Side-chain swaps in a minibinder against a GIY-YIG domain-containing protein

The target is a GIY-YIG domain-containing protein.

Target sequence: MELRGKGAYILVLELEGDQTIPVGKLGDLRFKKGIYLYVGSAMGGFRSRVGRYLSGIRTKRWHIDYLLSRSKIRAVLLIPSELRLESYLAERLSRVFEEVHPGFGSSDTRDRTHLFYVG

Starting binder sequence: MKKFRFYFILIKNGKKSLRMRGPPYDLPFGLSLYFELTSDGSSELRFEFEPKNPNDFDSDEFLELFDKFLDIFIKLFLSFLKKFLKKLR

The predicted pose of the binder on its target:
Amino acid sequence: MELRGKGAYILVLELEGDQTIPVGKLGDLRFKKGIYLYVGSAMGGFRSRVGRYLSGIRTKRWHIDYLLSRSKIRAVLLIPSELRLESYLAERLSRVFEEVHPGFGSSDTRDRTHLFYVG
Amino acid sequence: MKKFRFYFILIKNGKKSLRMRGPPYDLPFGLSLYFELTSDGSSELRFEFEPKNPNDFDSDEFLELFDKFLDIFIKLFLSFLKKFLKKLR
């Protein structure tokens, strides 16, 4: 897998069972079993950000780290770009998929959430 | 020369071993689709588009193509994603 470049990405995550996950300052969040989409930005590079997710998380720094500790990464969409596309992606996904947990992964944007439930 | 590239990578067991590649498949709007399957069942889809002016980045062209790519990805792949991920369960 080539992780060269920078841009936006989507993680496709699976939770195998319903559970409540403590997510930093957001507190205890309830998650239904199923498939989730998480939108992120790797403008510092895919290898450092996405490669970290694929190699396993030791330290929980961001909201996504808490969710990743309880889920499996099933797929990744990489969108190499000089443009900042994460908010555009989040808006487009919100037209089709259920927004979950306002503020998740979006604290440095005006986006409502970067996490979506597929089913 | 820059091409616009988007990568969709299915993760299974986290390891690639043997690779099998098919010829490129043409999609609407000048997109080319490259497929790679590994022996563990993982796959990578690479979507490519050659910009009209490869020596100068045109953000309007990129956003237009990206929007069309997203329409294709969401509509067609949503059904594929659900079906494919059921097989992984």

All structures and binding outcomes here are computational estimates, and none has been measured.

The first mutant combines F8S and F73L. Binder F8, on the first strand, lies against target A75, V76 and L77, and binder F73, on the helix, also meets target L77. If these swaps are made, the binder is predicted to bind much worse than the starting design. No reliable bound arrangement emerges. Shrinking both rings probably leaves a hydrophobic patch poorly covered.

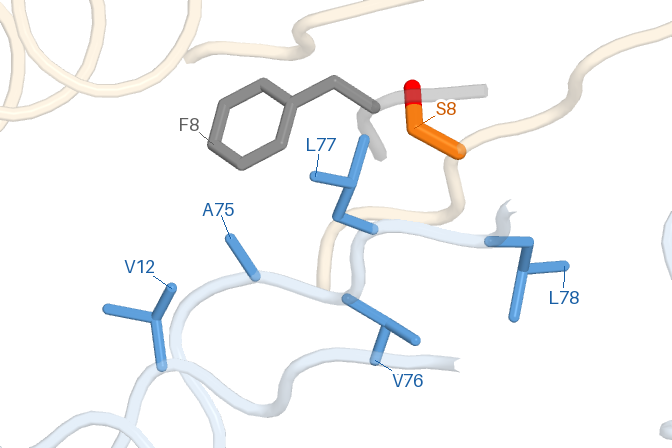
F8S near target A75, V76 and L77, with the old side chain in gray, the new one in orange and target residues in blue. Dashes in these pictures mark polar contacts in a single prediction; only those that persist from model to model count as bonds in the text.

The next mutant carries F62L, D67S and L78F, all on the helix. Binder F62 touches target S81, L83 and L85, D67 hydrogen-bonds to target Y88 and forms a salt bridge with R92, and binder L78 meets target F97. The model suggests that these swaps lower affinity. The binder shifts, and its F78 reaches target V12 and L37 as well as F97. However, L62 has no lasting contact, and S67 offers hydrogen bonds without a charge pair, losses that may outweigh the gain.

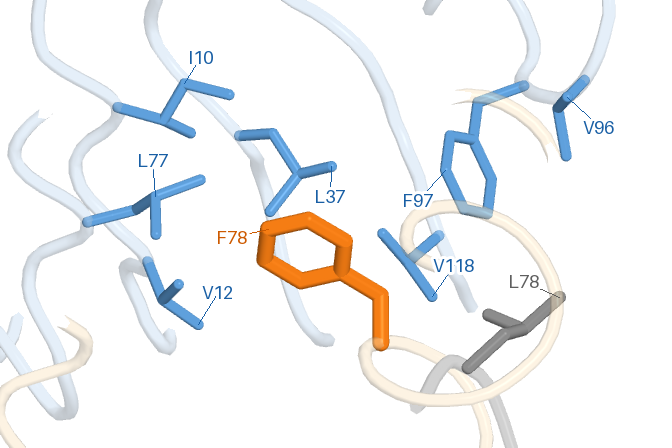
L78F with target V12, L37 and F97.

F8L and I74L alter the strand ring over target A75 to L77 and a helix residue touching target V96. Under this pair, predicted binding is much worse. Binder L8 retains only target L77, and L74 moves to target R92. Leucine probably covers the target strand less fully than phenylalanine, although neither swap is tested alone.

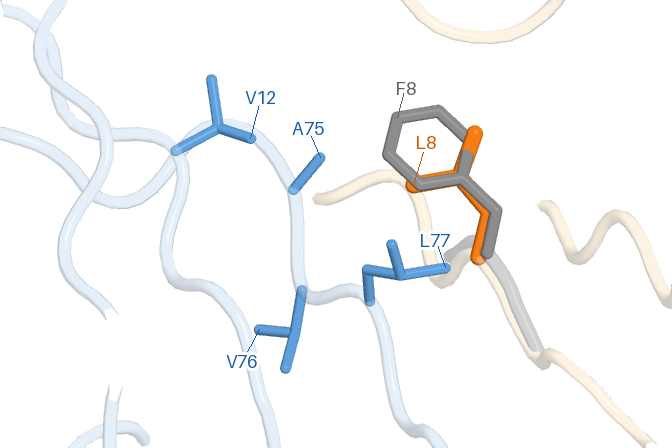
F8L with target A75, V76 and L77.

F69Y, L85W and L88F enlarge helix residues of the binder that respectively touch target L77, touch I35 and graze R74. If they are made, binding is expected to be much weaker. The complex cannot be placed with confidence. Crowding, or a hydroxyl in hydrophobic surroundings, could be responsible.

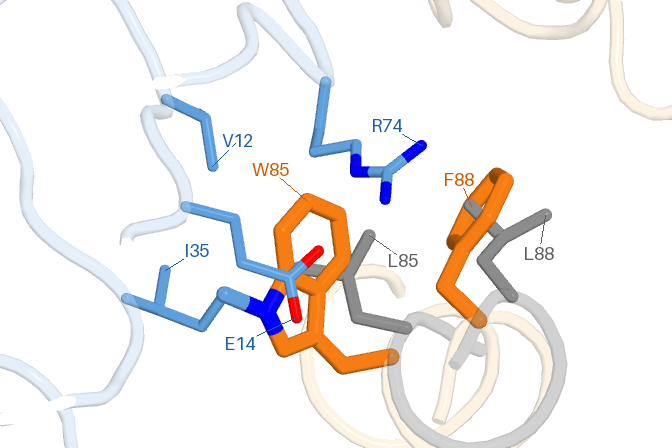
L85W and L88F with target V12, E14, I35 and R74.

F8M replaces the ring over target A75 to L77, while L63F changes a helix residue resting on target L83. The model suggests that this mutant has much lower affinity. It yields no dependable complex. Flexible methionine may substitute poorly for a flat ring, though the added bulk at binder position 63 could also matter.

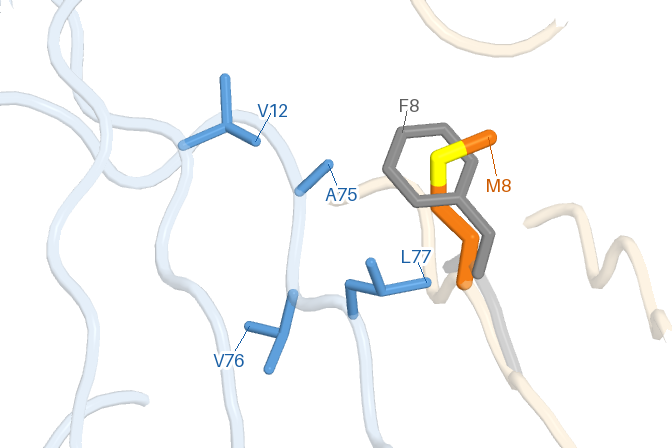
F8M with target A75, V76 and L77.

I11F is paired with F62E. Binder I11, in a loop, touches target M1, L54, I73, R74 and A75 and shares a backbone hydrogen bond with R74, while binder F62 covers target S81, L83 and L85. Under these swaps, computed binding is much worse. No binding mode is well defined. A carboxylate facing the target's leucines is a plausible cause, since burying a charge is costly.

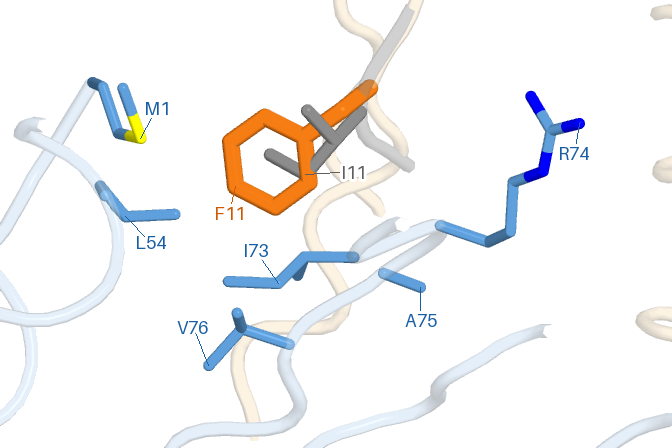
I11F with target M1, L54, I73, R74 and A75.

L63S and F69M change helix residues that contact target L83 and L77, respectively. If both are made, the binder is predicted to bind much worse. Its placement becomes uncertain. Serine removes nonpolar surface and methionine gives up a rigid ring, so either could loosen the helix's hold.

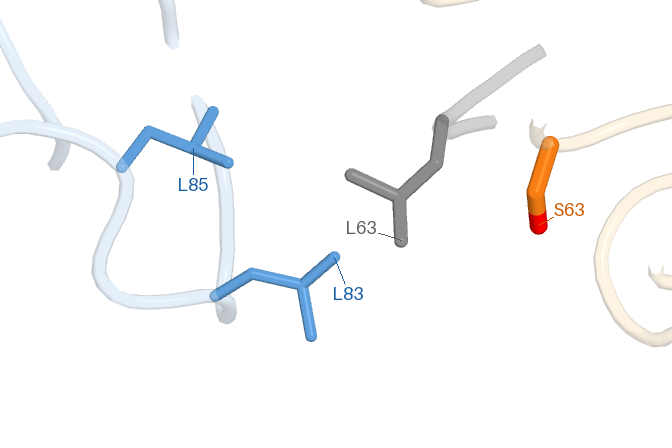
L63S with target L83 and L85, the mutant laid onto the earlier design's pose.

F8W, I11Q and F66W affect the binder's contacts with target A75 to L77, with the site around L54 and I73, and with I79, L85 and Y88, respectively. The model suggests that affinity falls sharply. No credible complex forms. The tryptophans may be too large, and glutamine brings a polar amide to a largely hydrophobic site.

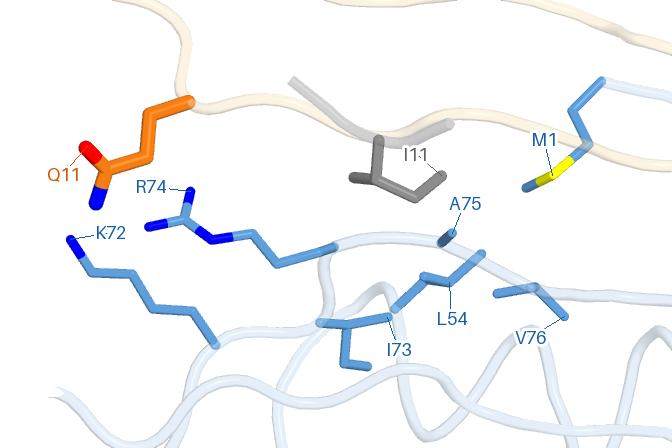
I11Q with target L54, I73, R74 and A75, the mutant laid onto the earlier design's pose.

Y7R and F8M change neighbors on the first strand. Binder Y7 pairs its backbone with target L78 and lies against L78 and P80, and F8 covers target A75 to L77. Under this combination, predicted binding is much worse. The bound position is unresolved. Arginine can still make backbone hydrogen bonds, so the loss of the rings is a likelier explanation.

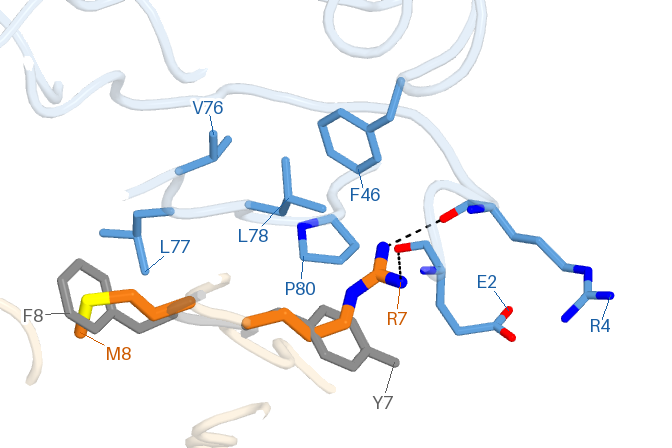
Y7R and F8M with target V76, L77, L78 and P80.

L10P and K16I alter lightly engaged residues: binder L10 brushes target R74 and A75, and K16, in a loop, brushes target M1. If they are made, binding is expected to be much weaker. There is no trustworthy bound structure. Proline lacks an amide hydrogen and restricts the backbone, so it may distort the strand that pairs with the target.

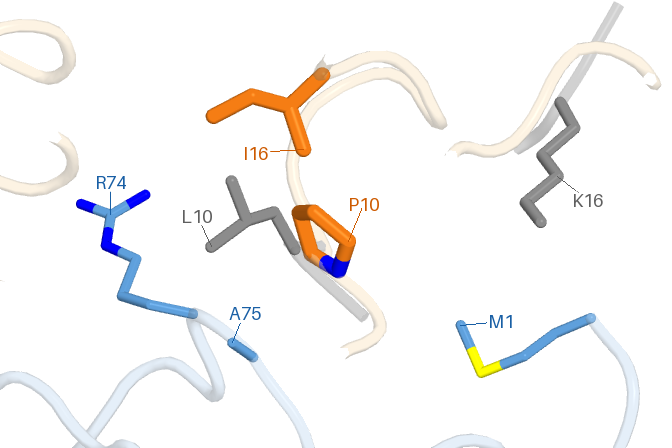
L10P and K16I with target M1, R74 and A75.

I11V trims the loop residue touching target M1, L54 and I73 to A75, and L88R changes a helix residue just within reach of target R74. The model suggests that these swaps leave affinity lower than before. Binder V11 keeps the backbone bond but loses target M1, and R88 makes no lasting contact. A less fully occupied site, or repulsion between the arginines, may explain the decline.

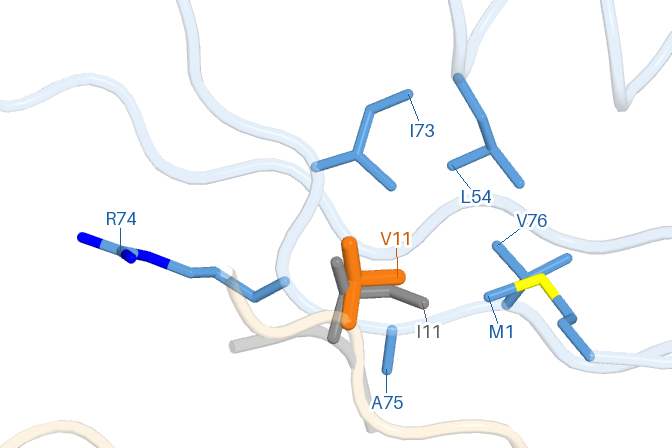
I11V with target M1, L54, I73, R74 and A75.

R5N, E44T and F66N come next. Binder R5 grazes target P80, E44 has no persistent contact, and F66 sits against target I79, L85 and Y88. Under these swaps, computed binding is worse. Binder N66 no longer engages the target, the binder shifts, and its D67 loses the hydrogen bond to target Y88. This suggests that the ring helps seat the helix.

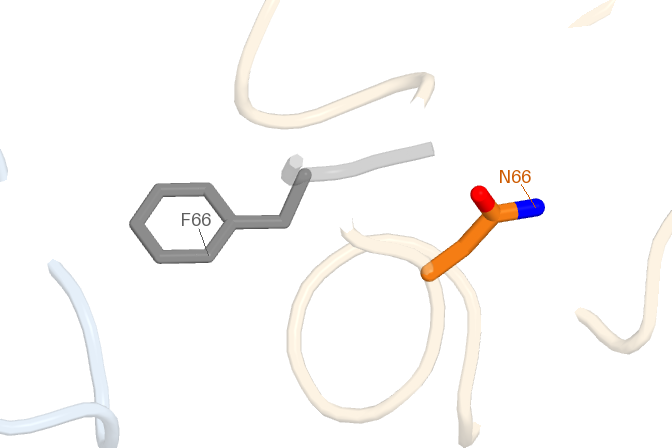
F66N, with the old binder laid onto the new pose and no target residue close enough to be drawn.

I11F is now combined with P51L and R89Q. Binder I11 occupies the site around target L54 and I73, loop residue P51 has no regular contact, and terminal R89 skims target E14, G34 and G119. If these swaps are made, the binder is predicted to bind much worse. Binder F11 keeps the old contacts and adds target V76, while Q89 disengages and F69 loses target L77. The contacts do not readily explain so large a drop, though losing proline might loosen the fold.

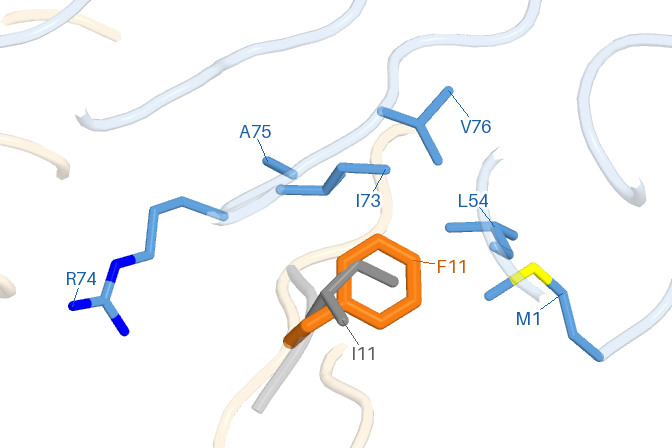
I11F with target L54, I73, R74, A75 and V76.

Another mutant joins I11F, at the same site around target L54 and I73, to S42D, at a strand position without lasting target contact. The model suggests that this pair raises affinity, and the mutant becomes the current lead. Binder F11 again adds target V76, which binder I9 now also touches, while D42 stays clear of the target. The ring may fill its site better, but an indirect effect of D42 cannot be excluded. The earlier losses with I11F probably reflect its companion swaps.

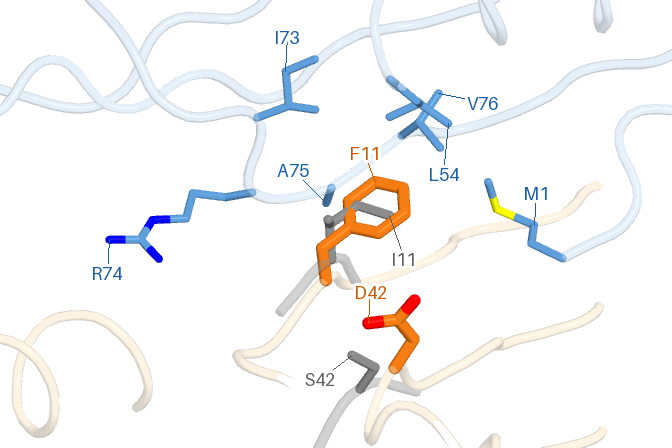
I11F and S42D, with target L54, I73, R74, A75 and V76.

F8L, T38K and F84L are applied to this lead. Binder F8 covers target A75 to L77, whereas strand residue T38 and helix residue F84 have no consistent target contact. Under these swaps, predicted binding is much worse. No convincing complex is obtained. Loss of the F8 ring is again a likely contributor, although the other swaps could disturb the fold.

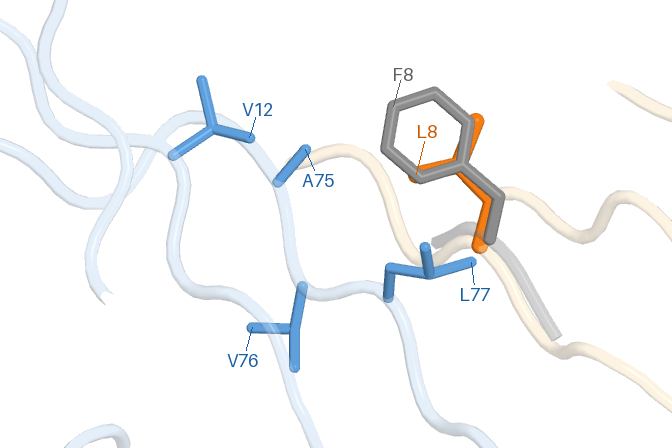
F8L with target A75, V76 and L77.

S59P, I74L and F77L all lie on the helix. Binder S59 touches target L83, I74 touches target V96, and F77 spans target V12, L37, F97 and V118. If they are made, the binder is expected to bind better, and this mutant becomes the current lead. Binder P59 keeps target L83, L74 moves to target R92 and L93, and binder L77 retains only target L37. Binder F57 and L63 regain target L83, and F62 regains target S81. Proline often suits the start of a helix, and a smaller residue at position 77 may let the helix settle, but the credit cannot be divided.

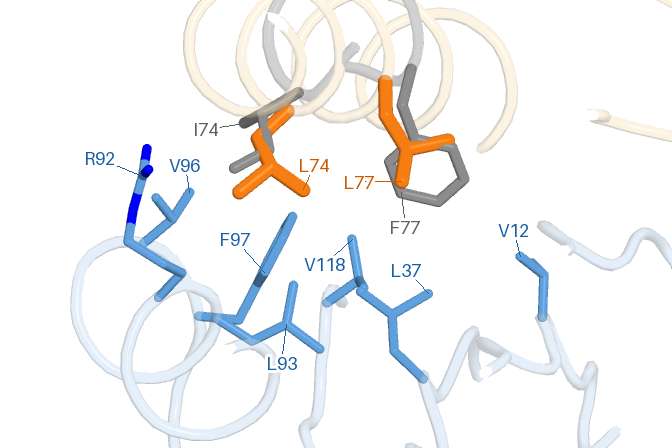
F77L and I74L with target V12, L37, R92, L93, V96 and F97.

G22A changes a loop residue with no stable target contact, and L85K changes a late helix residue touching target I35 and G119. The model suggests that affinity stays about where it was, and the lead is unchanged. Binder K85 keeps target G119 but loses I35, while binder F84 picks up target E14 and R74. This edge of the interface may be exposed enough to accommodate a charge.

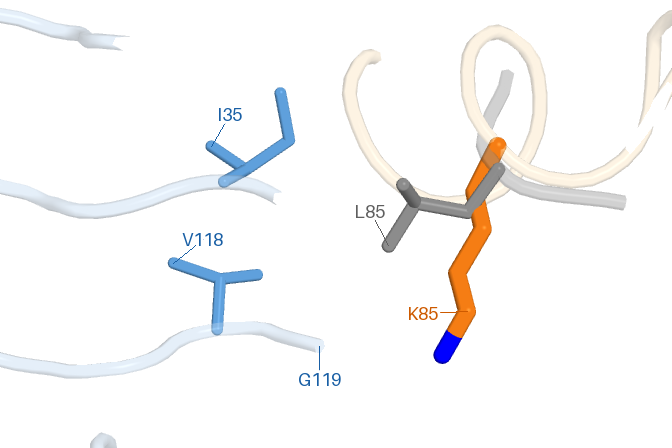
L85K with target I35, V118 and G119.

R5K and D71S alter a strand residue that grazes target P80 and a helix residue that forms a salt bridge with target R92. Under these swaps, computed binding is much worse than for the current lead. Binder K5 and S71 make only glancing contacts, and F57 and P59 lose target L83. Since R5K preserves charge, the missing salt bridge is the likelier cause.

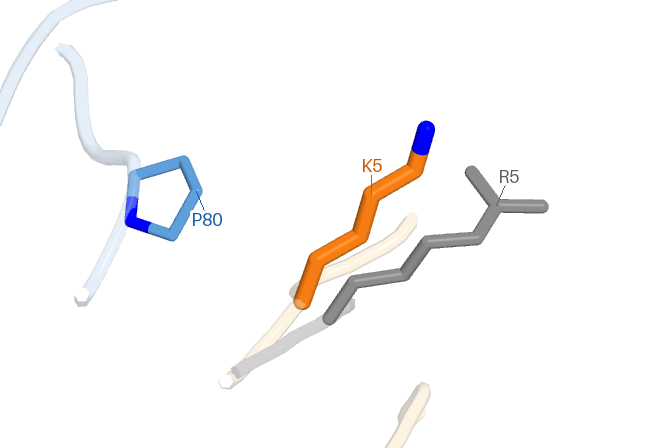
R5K with target P80.

F8L and D71S replace the ring over target A75 to L77 and the aspartate paired with target R92. If both are made, the binder is predicted to bind worse than the current lead. Binder L8 retains only target L77, and S71 merely brushes target R92. New contacts, including binder F66 with target L89, apparently do not compensate. The drop is smaller than in other mutants carrying either swap, which the contacts do not clearly explain.

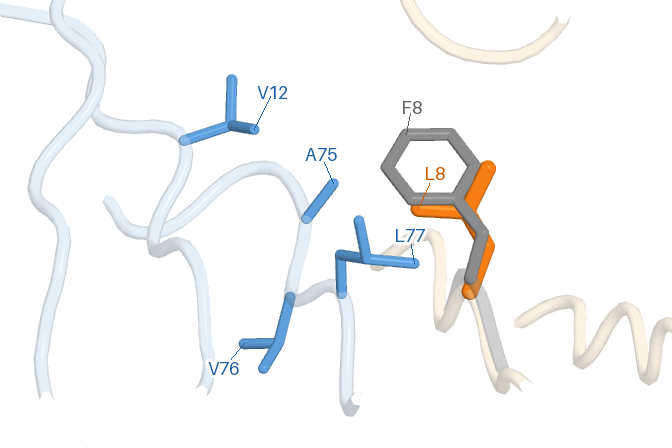
F8L with target A75, V76 and L77.

The best design overall carries I11F, S42D, S59P, I74L and F77L. It is predicted to bind far better than the starting design, with a confidently modelled interface.

Final binder sequence: MKKFRFYFILFKNGKKSLRMRGPPYDLPFGLSLYFELTSDGDSELRFEFEPKNPNDFDPDEFLELFDKFLDIFLKLLLSFLKKFLKKLR

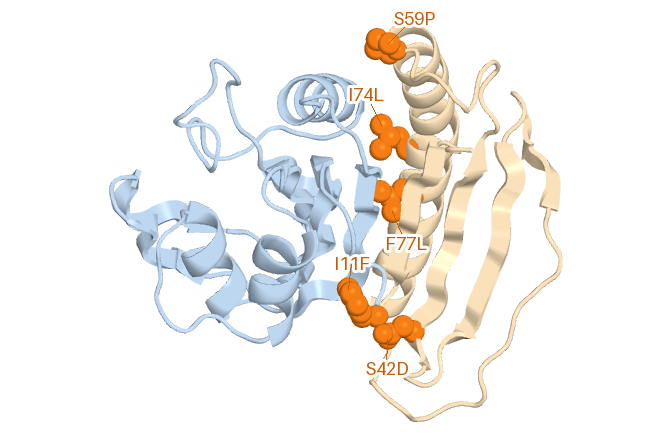
The final complex, with the target in pale blue, the binder in pale orange and side chains that differ from the start as orange spheres.

For this target, the predictions favor a binder that pairs a strand with the target's R74 to L78 segment and lays a largely hydrophobic helix alongside. Binder Y7, I9 and F11 supply the backbone hydrogen bonds. Phenylalanine is preferred at binder position 8, where every mutant with a smaller, larger or more flexible residue fares worse. Position 11 suits a large hydrophobic side chain, given compatible changes elsewhere.

On the helix, the predictions favor keeping F62 and L63 against target L83, F66 against target I79, L85 and Y88, and F69 and F73 against target L77. Aspartates at binder positions 67 and 71 complement target R92. Proline at 59 and leucines at 74 and 77 are favored as a set, and binder position 85 appears to tolerate lysine.

The changes to avoid are proline within the pairing strand, polar or charged residues at the hydrophobic contacts in the middle of the interface, tryptophan in place of the existing contact residues, and loss of the acidic partners of target R92. Because every mutant combines swaps, these preferences remain inferences.